# Antibody Fv variants against the Ig-like domain of adhesion G protein-coupled receptor F5

The target was the Ig-like domain of human adhesion G protein-coupled receptor F5.

Target sequence (residues unprefixed): ANLTITPDPISVSEGQNFSIKCISDVSNYDEVYWNTSAGIKIYQRFYTTRRYLDGAESVLTVKTSTREWNGTYHCIFRYKNSYSIATKDVI

Starting Fv (heavy chain H: and light chain L:, each numbered sequentially): VH: QVQLVQSGAEVKKPGSSVKVSCKASGYISDDDAISWVRQAPGQGLEYLGYIVPGRGVPNYNEKFKGRVTITADKSTSTAYMELSSLRSEDTAVYYCARYWFVPEEGHYGVVWGQGTMVTVSS VL: DVVMTQSPLSLPVTLGQPASISCRSSQSLVDDNGNNGLNWFQQRPGQSPRRLIYKASNRDSGVPDRFSGSGSGTDFTLKISRVEAEDVGVYYCMQGLQLTPTFGQGTKLEIK

In silico complex, binder last:
């Protein structure tokens, strides 16, 4: 599956809300999750995932962001025994 | 044997700064992360932050806000951690650790550097 | 921050006997997929840490099967079925479900 993350680039002022959207071109995923690039899991309360006829999307939303959210993030979709990953920096 | 090589031990005075390097031997992916963790003598482990050298965006433990700077040189696959305004409580072994995503397994691998002893004394 | 509390802090064990180390977190480590964000690390004397267990119960590559992890939510256990001389060291639990990972205080395992 092909994953893309929007918007690009993402730059956020401290205290502002931000959202990043991971878009899959395949709708039949089994699992979706987000991590930092250092393998720190992002709680599911921070993201929601929707399935479409022709794809899917997962939206990570952070309200009242702080500097602790700076970093590099992974969006991961599992399709049976196969994993697809996309990466996005948040500044 | 060791995939991450850190710079040598340092002795520093209170109020000064230290910069520790962590070089990955061989090739690492542009998406691999280098984390920093320290361990004071006889104490447990404490997380400092991470950077992805290929991307240059650091993340910090807020406890160290303003004192820790994590940077990277993508061309040499080297990460750096600088701690300023040193105190005796900062005496510790500083470790870097490499994380990488394993697509076949859906989890992250990890390997640690050998550690760098930083001693802060008058 | 998530506080990780280990017990015991010192664990003398007779060679060949089992050992058990407890880790308690101040918050549940179960994610919505049912995975527990709990890792166990081993640090032998004079060496850097090495991961033994991830997701509470999965052994990392190359870790002997005498090591096992169990537990869910806030209570976790690392077990060594038969302690060998090479198992001497300090064992740490670590949570990886927050933006800032936190570690337990460590449990020093010694042969008595």

All structures and binding effects here were computed, and would need experiments to confirm them.

## H:Y50N/H:R55K

The double swap H:Y50N/H:R55K was predicted to bind far worse than the starting design. In CDR-H2, H:Y50 had rested against T36 and A38 and hydrogen-bonded to the T72 backbone, while H:R55 had lain along T72 and T87 and formed a salt bridge with D89. The variant could not be placed reliably on the target, and the loss could not be assigned to either swap.

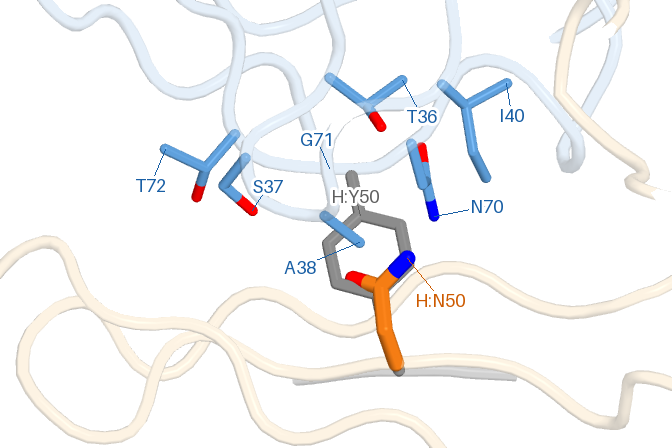
H:Y50N near T36, A38 and T72, with the old side chain gray, the new one orange and target residues blue. The close-ups each come from a single predicted structure, whose polar contacts are dashed; the discussion ignores those that don't recur across predictions.

## H:G106R

The predicted effect of H:G106R was negative. This CDR-H3 glycine had hydrogen-bonded to Y33 through its backbone. The variant gave no trustworthy pose, so the cause remained uncertain, but arginine may have been too bulky or disfavored a loop shape that glycine allowed.

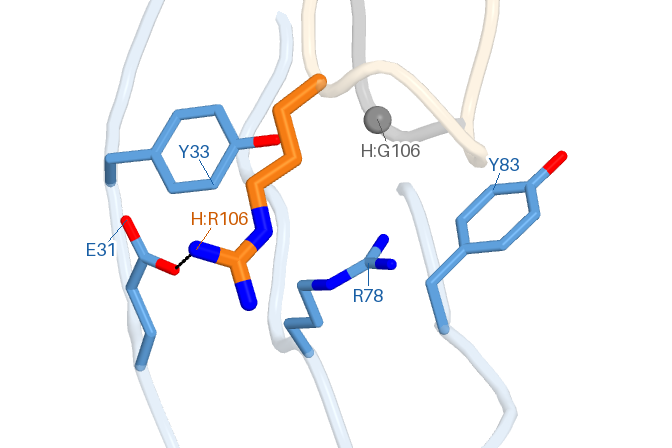
H:G106R beside target residues E31, Y33, R78 and Y83.

## H:V57T

H:V57T left predicted binding about the same and was not kept. The CDR-H2 valine had touched G71, D89 and I91, and threonine retained G71 and I91. Their similar branched shapes probably made the exchange tolerable.

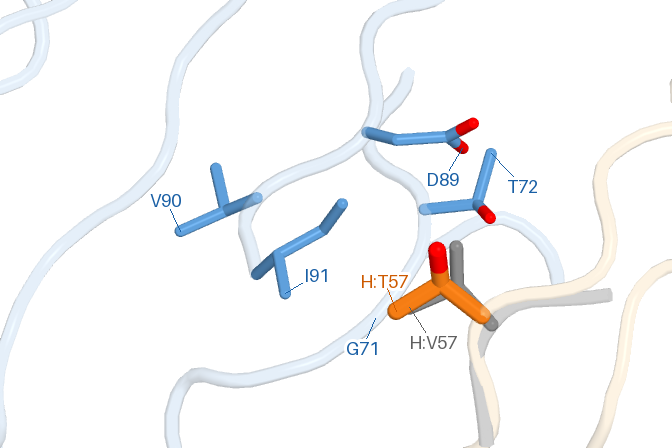
H:V57T with target residues G71, D89 and I91.

## H:Y50Q

With H:Y50Q alone, the Fv was predicted to bind far worse. No dependable pose emerged to show the new contacts. Glutamine can form hydrogen bonds, but it plausibly lacked the ring and reach that let tyrosine cover T36 and A38 while bonding to the T72 backbone.

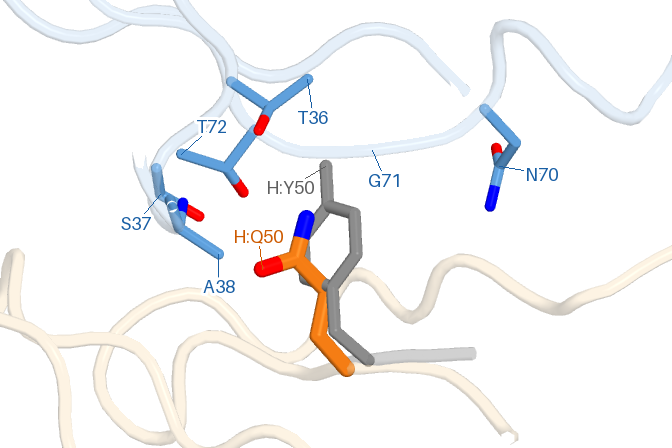
H:Y50Q among target residues T36, A38 and T72.

## L:Q98G

The L:Q98G variant was predicted to bind better and replaced the starting design as the running best. In CDR-L3, glutamine had leaned on Y43 and hydrogen-bonded to it. Glycine gave up those contacts for a backbone-to-backbone hydrogen bond with K41, and L:N35 gained a hydrogen bond to E31. Glycine's flexibility may have let the loop settle against the target's main chain.

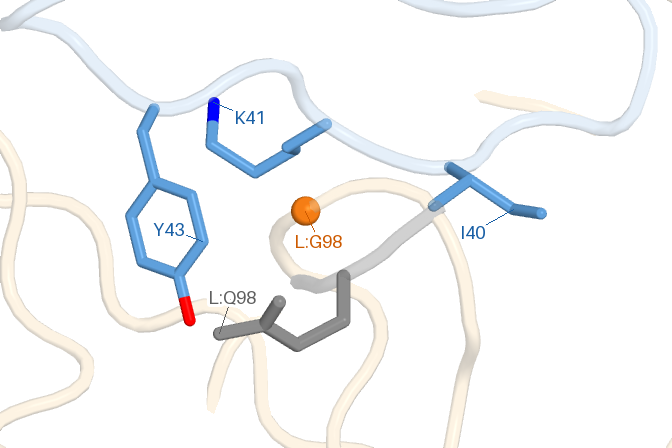
L:Q98G next to target residues I40, K41 and Y43.

## H:F101N

H:F101N had a negative predicted effect on binding. The CDR-H3 phenylalanine had covered I76, Y83 and I85, a hydrophobic patch on the target's strands, whereas asparagine hydrogen-bonded to N35 and H74.

Elsewhere, H:D31 gained contacts with S37 and H74, and H:P103 met Y83, but H:V57 lost I91, H:Y108 lost N35, and the bond from H:G106 to Y33 disappeared. The new contacts apparently did not make up for the lost aromatic packing and these shifts.

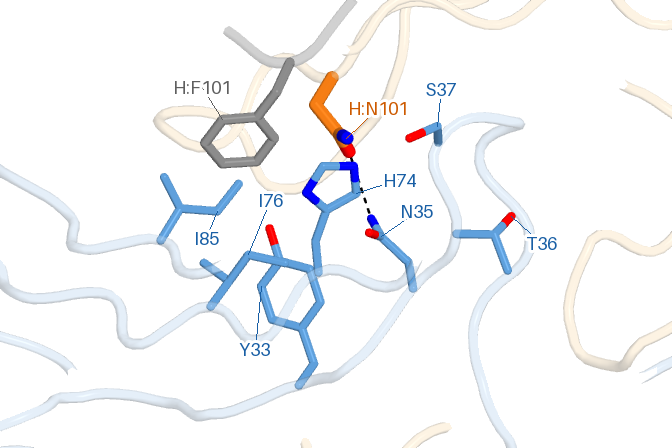
H:F101N with target residues N35, H74, I76 and I85.

## L:D31S

Binding was predicted to be worse with L:D31S. The CDR-L1 aspartate had sat against K41 in a salt bridge, but the shorter, neutral serine hardly reached it. The hydrogen bond from L:N35 to E31 also vanished. Losing the charge pair was the likeliest explanation.

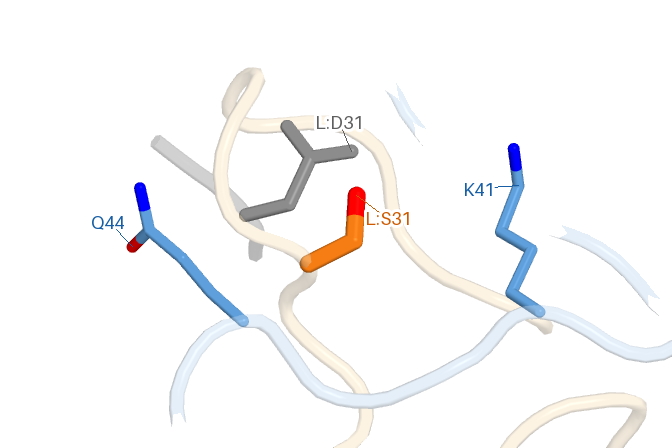
L:D31S near target residues K41 and Q44.

## H:Y50H/L:D32Q

Together, H:Y50H/L:D32Q had a strongly negative predicted effect. Histidine kept the contact with A38 but lost T36 and the T72 backbone bond, and H:V57 came away from I91. In CDR-L1, L:Q32 touched Q44 as aspartate had and added a hydrogen bond to it through its own backbone. The lost contacts pointed toward the heavy-chain swap, though this variant could not separate the two.

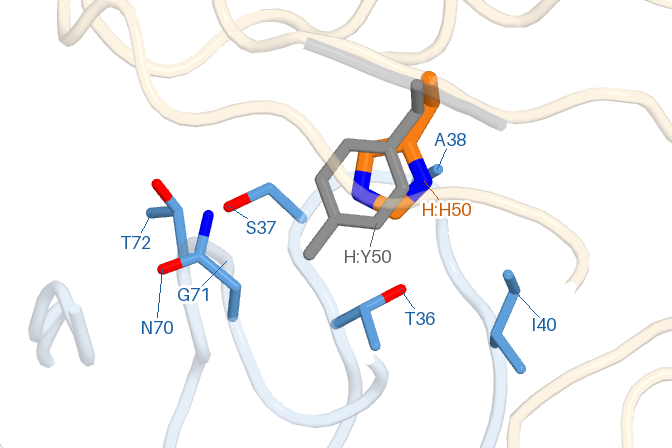
H:Y50H beside target residues T36, A38, I40 and T72.

## H:D31N/L:G96N

The predicted effect of H:D31N/L:G96N was neutral, so the running best stood. In CDR-H1, H:D31 had only grazed S37 and T87, and asparagine settled against T87. In CDR-L3, L:N96 kept glycine's main-chain bond with K41 and added a hydrogen bond to the G39 backbone. L:D32 also gained a bond to Q44. The contacts did not explain why these additions brought no benefit.

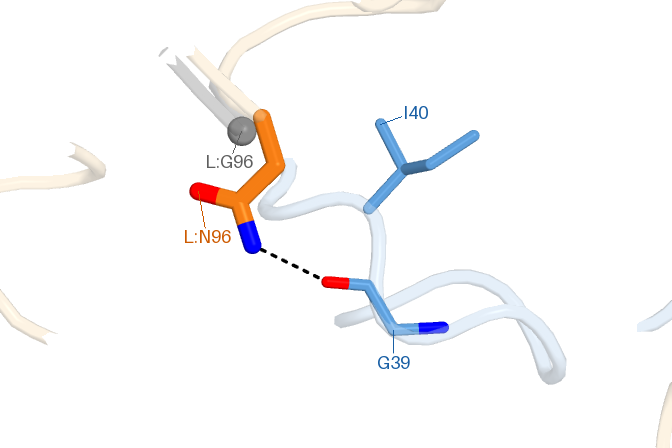
L:G96N alongside target residues G39 and I40.

## H:A33V/H:R55S

The variant carrying H:A33V/H:R55S was predicted to bind far worse. Its pose was too uncertain to interpret. The small H:A33 in CDR-H1 had fitted against S37 and A38, where valine may have been crowded, and serine could not reproduce the salt bridge from H:R55 to D89. Either swap, or both, could have been responsible.

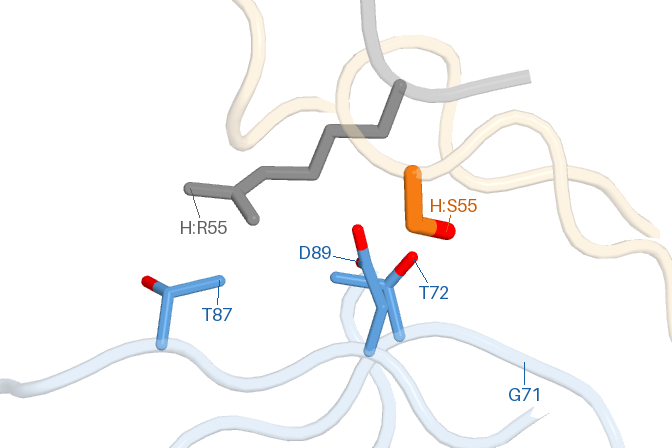
H:R55S near target residues T72, T87 and D89, with the variant laid onto the earlier design's pose.

## H:Y50H

On its own, H:Y50H had a large negative predicted effect. Histidine again held A38 without the T36 contact or the T72 backbone bond, and a new bond from the L:L97 backbone to Y43 did not compensate. This swap was therefore sufficient for a loss like that of H:Y50H/L:D32Q. The smaller ring seemed unable to span the site as tyrosine did.

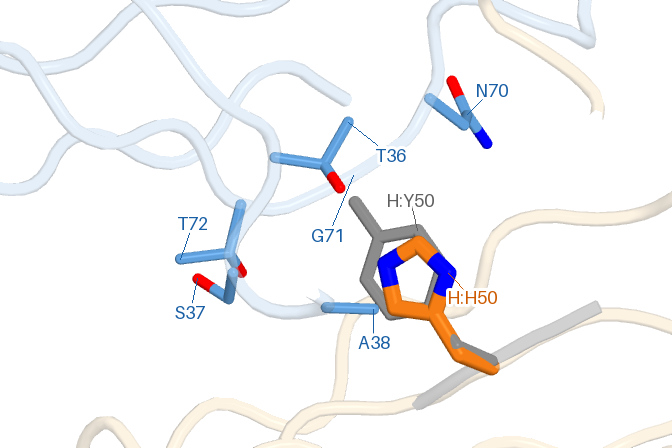
H:Y50H with target residues T36, A38 and T72.

## H:R55K/H:Y108R

H:R55K/H:Y108R was predicted to bind much worse than the running best. In CDR-H3, H:Y108 had nestled against N35, G39 and H74 and hydrogen-bonded to H74. No reliable placement was found for the variant. Arginine may have suited the tyrosine's site poorly, and lysine, though still positive, may have paired less well with D89, but neither effect was isolated.

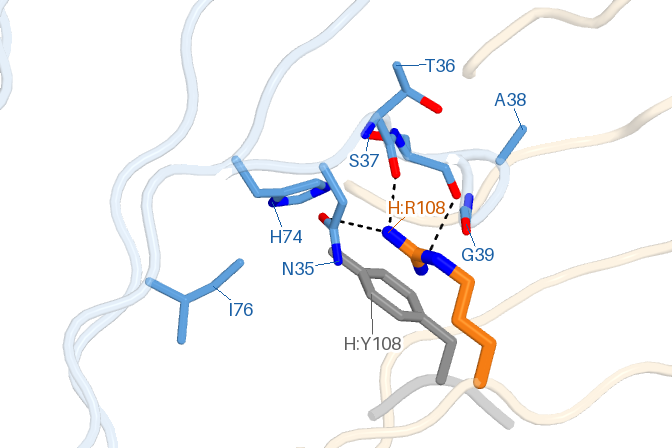
H:Y108R among target residues N35, G39 and H74.

## H:D31N/L:D32G

Predicted binding was essentially unchanged by H:D31N/L:D32G, and neither swap was carried forward. H:N31 turned a marginal contact with T87 into packing and a hydrogen bond. L:G32 traded aspartate's packing against Q44 for a bond made by its own backbone. Both positions appeared tolerant, although opposing effects could have cancelled.

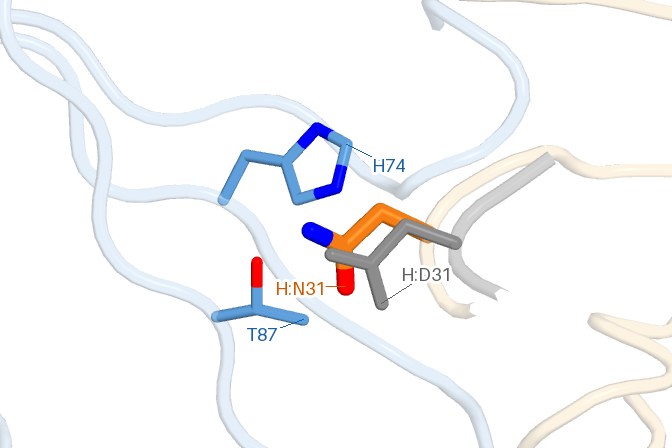
H:D31N next to target residues H74 and T87.

## L:Q27F/L:G96N

For L:Q27F/L:G96N the predicted effect was positive, and this variant became the running best. In CDR-L1, glutamine had scarcely reached Y43, whereas phenylalanine lay against it. L:N96 again added a bond to the G39 backbone while keeping the main-chain bond with K41. L:D31 lost its packing against K41 but retained the salt bridge.

Because L:G96N had appeared in a neutral pair, aromatic packing on Y43 was a plausible source of the gain. Neither swap was tested alone, however, so the credit stayed with the pair.

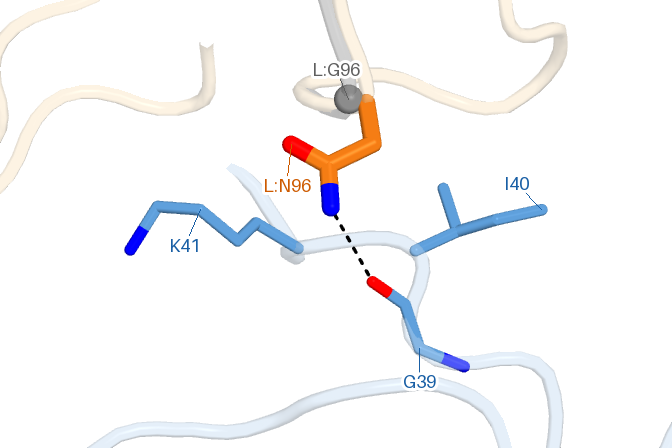
L:G96N beside target residues G39, I40 and K41.

## H:Y99T

H:Y99T made no appreciable difference to predicted binding and was not retained. Threonine at this CDR-H3 position still touched A38, as tyrosine had, and the L:L97 backbone gained a bond to Y43. A large ring seemed unnecessary for this contact.

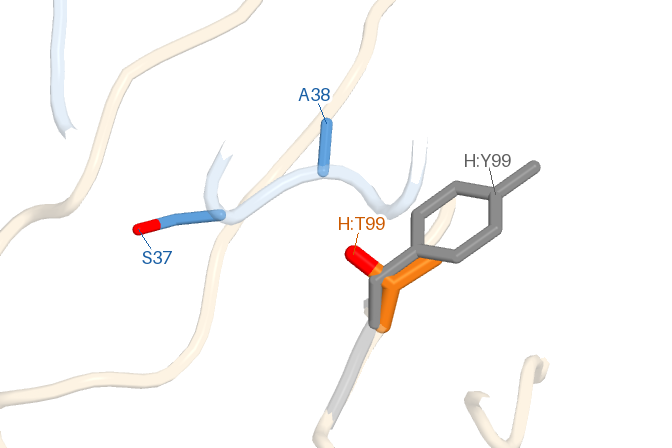
H:Y99T near target residues S37 and A38.

## H:R55T

The H:R55T variant was predicted to bind worse. Threonine still touched D89 but lost the salt bridge and the contacts with T72 and T87. H:D31 gained packing and a hydrogen bond with H74, which did not offset the loss. The site probably favored arginine's combination of reach and a broad, positively charged tip.

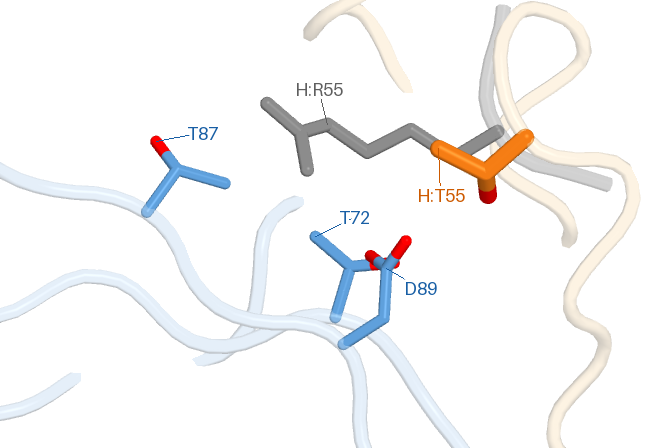
H:R55T with target residues T72, T87 and D89.

## The overall best design

The overall best carried L:Q27F/L:G96N/L:Q98G with an unchanged heavy chain. It was predicted to bind far better than the starting design, with moderate confidence in the modelled interface.

Final sequence: VH: QVQLVQSGAEVKKPGSSVKVSCKASGYISDDDAISWVRQAPGQGLEYLGYIVPGRGVPNYNEKFKGRVTITADKSTSTAYMELSSLRSEDTAVYYCARYWFVPEEGHYGVVWGQGTMVTVSS VL: DVVMTQSPLSLPVTLGQPASISCRSSFSLVDDNGNNGLNWFQQRPGQSPRRLIYKASNRDSGVPDRFSGSGSGTDFTLKISRVEAEDVGVYYCMQNLGLTPTFGQGTKLEIK

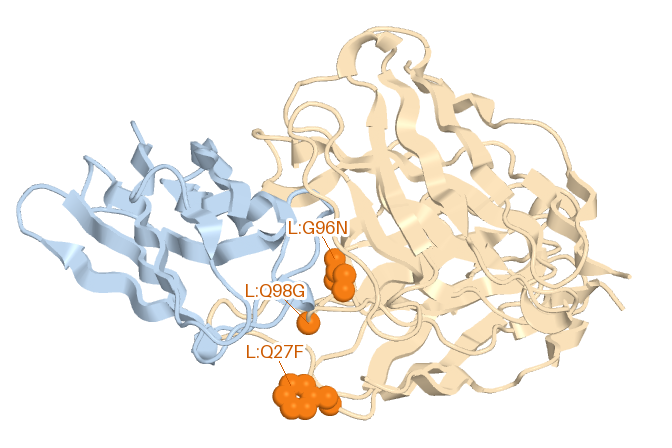
The whole final complex, with the target pale blue, the binder pale orange and the side chains that differ from the start as orange spheres.

## What this target wants from a binder

On the heavy chain, the predictions favored tyrosine at H:50 to span T36, A38 and the T72 backbone, arginine at H:55 to pair with D89, a hydrophobic ring at H:101 over I76, Y83 and I85, and glycine over arginine at H:106. Keeping H:A33 small and H:Y108 aromatic also looked prudent, though each was changed only alongside H:R55.

On the light chain, they favored a close fit to the target loop from G39 to Y43. That meant an acidic residue at L:31 for the charge of K41, glycine at L:98 for its backbone, and phenylalanine at L:27 together with asparagine at L:96 for Y43 and G39.

Threonine was tolerated at H:57 and H:99, and H:31 and L:32 appeared permissive in paired swaps. The predictions argued against smaller polar residues at H:50, removing the charged partners of D89 or K41, and trading the hydrophobic packing at H:101 for hydrogen bonds.